# A minibinder at the strand edge of a toxin-antitoxin system protein

The surface covered by the binder combined an exposed β-strand edge with a neighbouring patch of leucine, isoleucine and phenylalanine side chains, bordered by helices bearing acidic residues. It belonged to a toxin-antitoxin system protein from the Terrabacteria group, and its partner was a 66-residue minibinder. All structures and changes in binding described here came from computation, not measurement.

Target sequence: MKIHFAYYNQYKNGIDIAFADNTLLFLSCAEAEKNLHTTPNSQRLIDNLAIDNPLMYAALALDCELQAWADAMDTNWNPY

Starting binder sequence: MEYVLILFEDGTLAVYNADTGKLHRFRATVEAASPNFKELSIPPNPVEGWEDEEEEILRRAKELLQ

The two are predicted to dock like this:
């Protein structure tokens, strides 16, 4: 099945994920980020991703690609 | 991007990506699900088994979900 929607839930700090078969899943940001190693900048980018593009955040989280995404964005966005 | 969701007896949610063949486990809450998300009776992580037992677990879970 495919992700249909994702919404940021500010009250639980996580993502409500709706799949094409009407399954609803809640994944907290704490759980999605539990094994991440971030800088203050990459953490800010991840937090903004969850709020602004929860669908992309959910897809990356479920594939365990948030670390790679954060590293790439930190390197390319802030070349210092 | 094609996912299979598997709920284990201990409340762990496994997410299988059919495109990559990878299985990841999360503590997530299933808020609304089809009847196919019934709790599965699966052995704990195998002590010596690894890829073969994981594949068997995934195969049985897919049969129950499909």
């Amino acid at each position: 099945m495919k992700i249909h929607f994702a919404y940021y839930n500010q009250y639980k700090n996580g993502i409500d994920i709706a799949f094409a078969d009407n399954t609803l899943l809640f994944l907290s940001c704490a759980e999605a980020e539990k094994n991440l190693h971030t800088t203050p900048n990459s953490q800010r980018l991840i937090d903004n991703l969850a709020i602004d593009n929860p669908l992309m955040y959910a897809a990356l989280a479920l594939d365990c690609e948030l670390q790679a995404w954060a590293d790439a964005m930190d390197t390319n966005w802030n070349p210092y | 991007m094609e996912y299979v969701l598997i709920l284990f007896e201990d409340g762990t949610l496994a997410v299988y990506n059919a495109d990559t063949g990878k299985l990841h486990r999360f503590r997530a809450t299933v808020e609304a699900a089809s009847p196919n998300f019934k709790e599965l009776s699966i052995p704990p992580n195998p002590v010596e088994g690894w890829e073969d037992e994981e594949e068997e677990i995934l195969r049985r879970a897919k049969e129950l979900l499909q």

In the starting model, binder residues T29, E31 and A32, on the third strand, formed backbone hydrogen bonds with target L24 and F26. Binder Y3, L5, L13, V15 and F26 covered the nonpolar patch. This design served as the first lead, and each variant was made from and compared with the current lead.

## R27N

Replacing binder R27 with asparagine was predicted to be neutral. Both residues lay against target E31 and formed a hydrogen bond to it through the backbone of the third strand, an interaction that needs no positive side chain. The replacement was not kept.

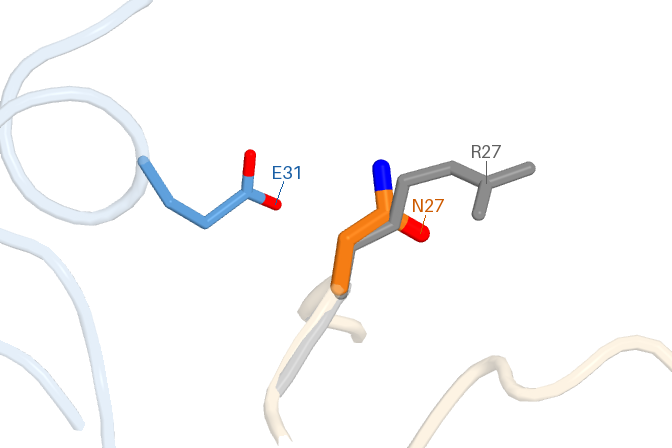
R27N beside target E31, with the old side chain in gray, the new one in orange and the target in blue. Each close-up shows one of several predicted models, with close polar atoms joined by dashes; a bond that most other predictions lack is treated as absent in the text.

## A32S

A32S, farther along the same binder strand, also left predicted binding about the same. Serine preserved the backbone hydrogen bond that alanine had made with target L24, and its hydroxyl added no contact. The current lead retained alanine.

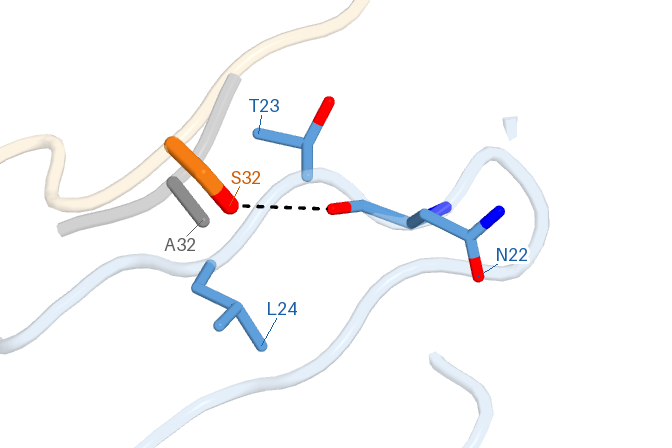
A32S with target N22, T23 and L24.

## L13P

In the binder's second strand, L13P was predicted to destabilize the complex. Leucine had rested against target L25, whereas the proline variant could not be placed reliably on the target. Proline lacks an amide hydrogen and fits poorly within most strands, so it may have disturbed the sheet as well as removing a nonpolar contact. It was discarded.

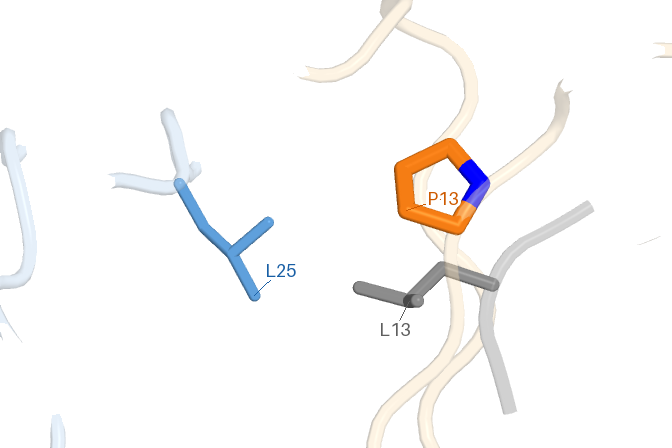
L13P with target L25.

## H24R

The third-strand replacement H24R was predicted to be deleterious and was set aside. The binder's histidine had fitted against target D63 and C64, but with arginine the binding geometry became uncertain. Although a positive charge might seem suited to a nearby aspartate, the compact shape of the ring may have mattered more.

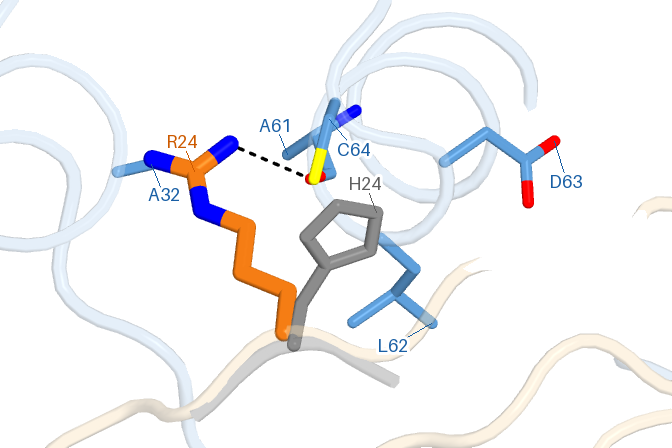
H24R with target A32, A61, L62, D63 and C64.

## F26D

Aspartate in place of binder F26 was predicted to destabilize the complex. The phenyl ring had reached from the third strand to target L27, A61, L62 and C64, and no dependable arrangement emerged without it. A short, charged side chain probably covered this surface poorly and was costly to strip of water. Phenylalanine stayed.

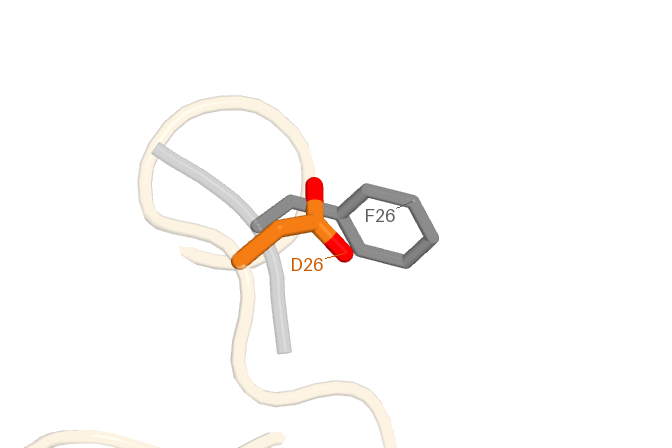
F26D, with the old binder superimposed on the new pose and no target residue near enough to draw.

## E31L

Binder E31L was predicted to be neutral and was not adopted. The third-strand glutamate had formed a salt bridge with target K12 while lying near the like charge of target D16. Leucine lost both interactions, kept the backbone bond and packing with target L24, and added contacts with target L25 and F26. The gains apparently offset the lost salt bridge.

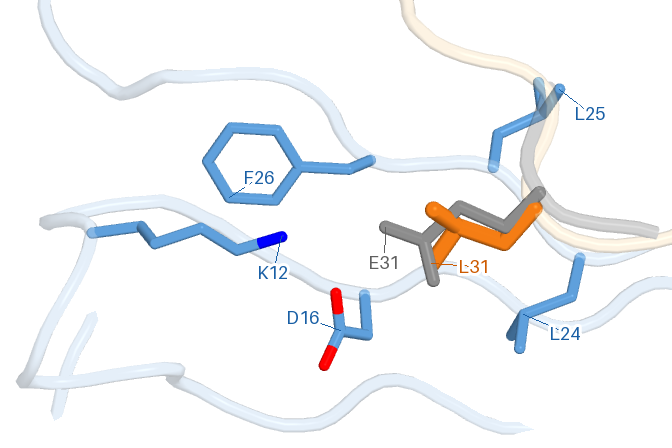
E31L with target K12, D16, L24, L25 and F26.

## A32D

Changing binder A32 to aspartate made no appreciable difference to predicted binding. The binder shifted, and this position lost its backbone bond to target L24. Binder Y3 also parted from target D63, and binder F26 from target L27.

In apparent compensation, the fourth strand engaged: binder K38 paired with the backbone of target F26, and binder L40 met target L25. The variant was not carried forward.

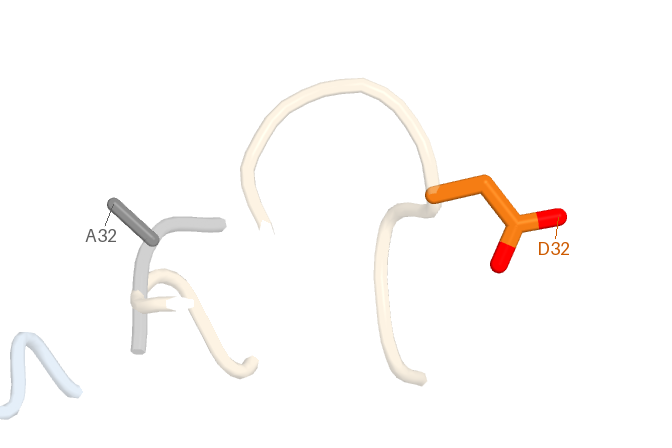
A32D, with the old binder overlaid on the new pose and no target residue within drawing distance.

## Y3M

On the binder's first strand, Y3M was predicted to be neutral. Tyrosine had contacted target I3, F19, L62 and D63, with hydrogen bonds to D63 and, through the backbone, to target M1. Methionine instead touched target I3, A59 and L62, with the binder in a different orientation. A flexible nonpolar chain seemed to support a comparable fit, but the current lead was unchanged.

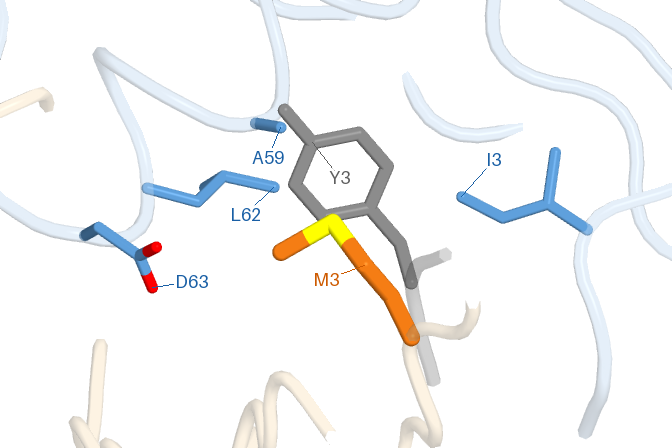
Y3M with target I3, A59, L62 and D63, the old binder superimposed on the new pose.

## F26H

The prediction for binder F26H was neutral. Of the phenylalanine's packing partners, histidine retained only target L62, adding a hydrogen bond to its backbone. Elsewhere, binder Y3 lost contact with target L62, and binder R27 lost its bond to target E31. Set beside F26D, this suggested that a largely uncharged ring could serve here even if polar. Histidine was not retained.

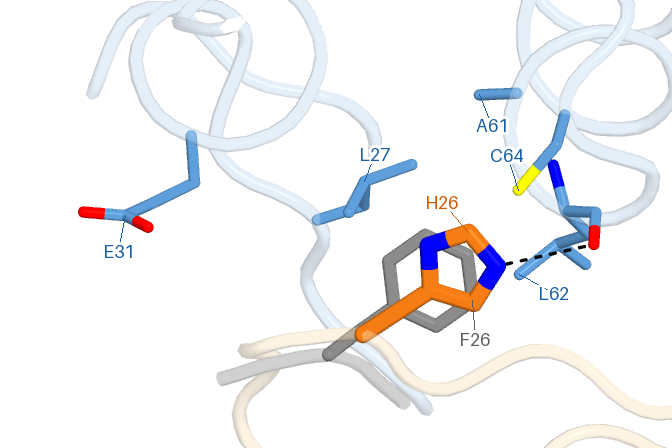
F26H with target L27, E31, A61, L62 and C64.

## Y3H

Histidine in place of binder Y3 was predicted to be deleterious. The tyrosine's contacts gave way to a poorly defined complex, and the variant was dropped. Since methionine had been tolerated, nonpolar bulk near target I3 and L62 probably counted for more than aromatic character.

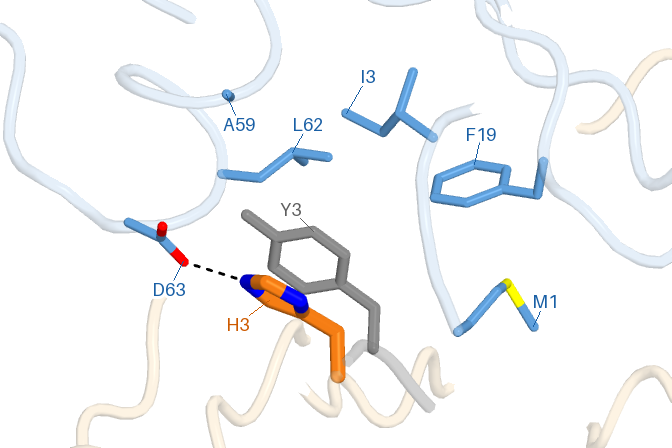
Y3H with target M1, I3, F19, A59, L62 and D63.

## K38V

K38V, in the binder's fourth strand, was predicted to stabilize the complex. Lysine had made no persistent target contact, and valine only grazed target L24. The binder shifted, bringing its M1 against target A59 and its N17 and K22 against target D63. Meanwhile, binder Y3 let go of target D63, and binder E2 lost its hydrogen bond to target M1.

The β-branched valine favors strand geometry, which may have helped more than its slight direct contact. This variant became the current lead.

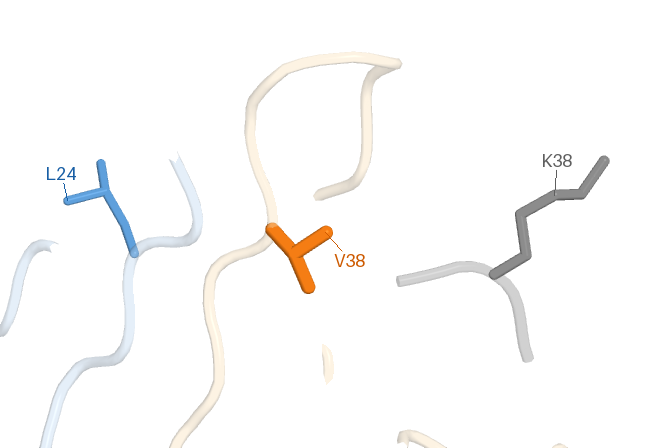
K38V with target L24, the old binder overlaid on the new pose.

## E39W

Added to the K38V lead, binder E39W was predicted to be neutral. This fourth-strand position exchanged a salt bridge with target K12 for packing against target L24. Binder E2 regained its bond to target M1, and binder L5 reached target T23. As with E31L, trading an ion pair for nonpolar contact seemed to break even, and glutamate was kept.

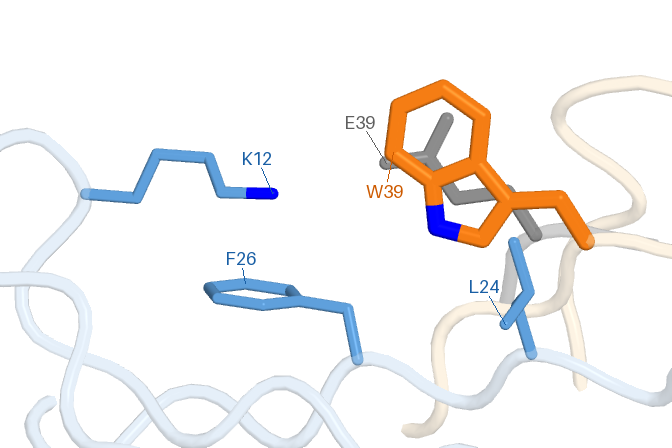
E39W with target K12, L24 and F26.

## S34G

Replacing binder S34 with glycine was predicted to be beneficial. Neither residue made lasting contact with the target from this third-strand position, but binder L5 and V38 both gained contact with target T23. Glycine's backbone freedom may have let the strands settle more closely, although the contacts did not establish a cause. S34G joined K38V in the current lead.

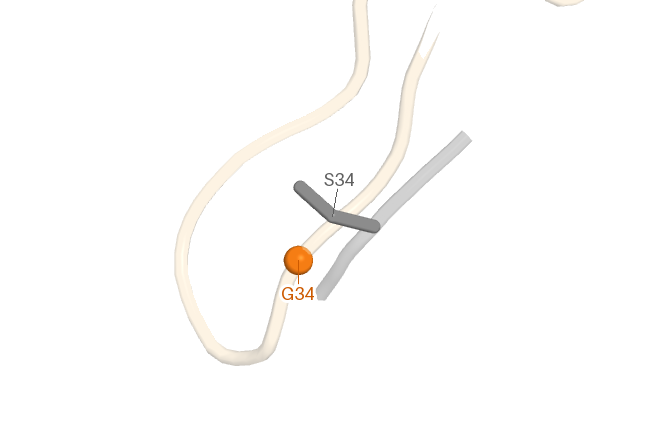
S34G, with no target residue close enough to be shown.

## P43D

The binder loop replacement P43D was predicted to stabilize the complex substantially. Proline had leaned on target E31, and aspartate placed a like charge near it, so the local contact did not explain the gain.

Elsewhere, binder L40 gained packing with target L25 and binder N45 formed a hydrogen bond to target N35, while binder P44 left target A61. Releasing proline's constraint may have allowed a better fit of the loop and adjoining strand. P43D was carried forward with K38V and S34G.

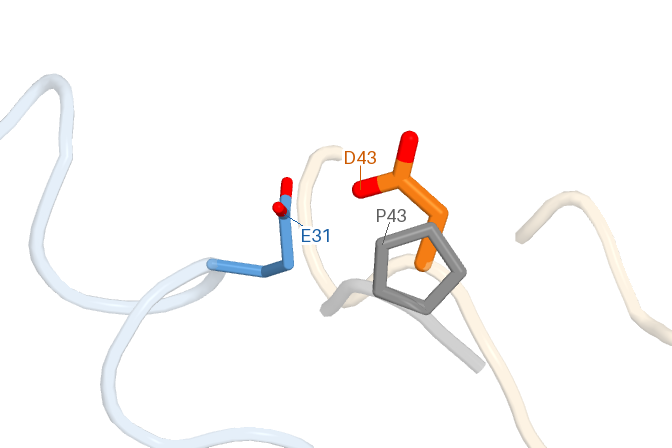
P43D beside target E31.

## F37Y

With F37Y in the binder's fourth strand, predicted stability was essentially unchanged. Either ring merely brushed target N22, and the added hydroxyl found no new partner. The current lead kept phenylalanine.

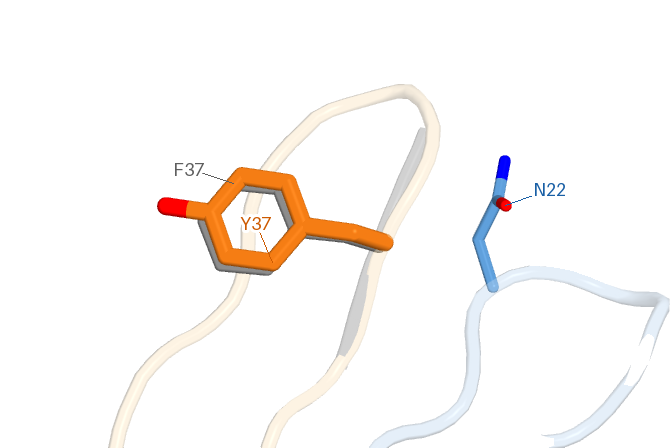
F37Y beside target N22.

## V15D

Binder V15D, in the second strand, was predicted to be strongly deleterious. Valine had packed against target L62, whereas aspartate lost that contact and brought a negative charge near target D63. Binder Y3 regained a hydrogen bond to target D63, but binder T20 lost its own, binder E2 lost its bond to target M1, and binder L5 left target T23. Lost packing and charge repulsion probably acted together, and the replacement was rejected.

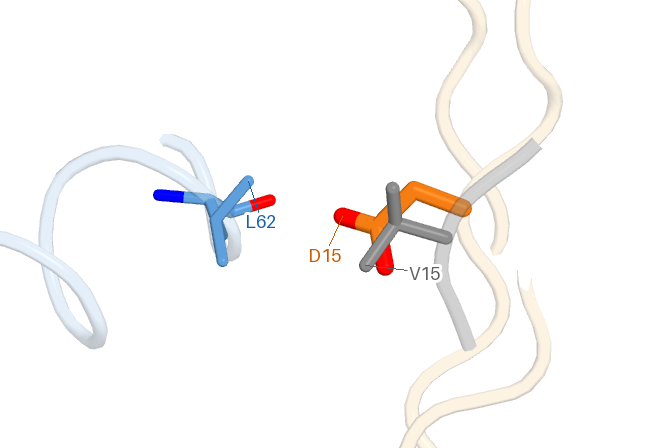
V15D beside target L62.

## The resulting design

The best design carried K38V, S34G and P43D, and was predicted to form a much more stable complex than the starting binder.

Final binder sequence: MEYVLILFEDGTLAVYNADTGKLHRFRATVEAAGPNFVELSIDPNPVEGWEDEEEEILRRAKELLQ

In its confidently modelled interface, the fourth strand occupied the target edge originally paired with the third. Binder V38, L40 and I42 formed a ladder of backbone hydrogen bonds with target N22, L24 and F26.

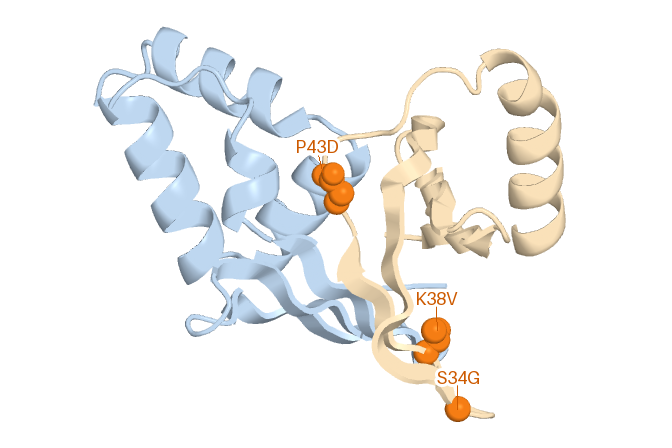
The whole final complex, with the target in pale blue, the binder in pale orange and the side chains changed by K38V, S34G and P43D as orange spheres.

## What this target wanted from a binder

The predictions favored a strand paired along target N22 to F26, with valine at binder position 38 and aliphatic residues at 40 and 42 covering target L25 and L27. Beside it, they favored nonpolar side chains at binder positions 3, 13 and 15, and an uncharged ring at 26, over the patch containing target I3, F19, L25 and L62. Polar binder residues N17, T20, K22 and H24 met the acidic rim at target D63 and E65, with histidine preferred to arginine at 24. Glycine at binder position 34 and aspartate at 43 were also favored, probably for their effects on backbone shape.

The replacements to avoid, by the same predictions, were aspartate at binder position 26 and especially 15, histidine at 3, and proline at 13. Nearby charge alone was a poor guide: aspartate close to an acidic target residue was strongly favored in a loop, yet strongly disfavored where it displaced a valine from the nonpolar patch.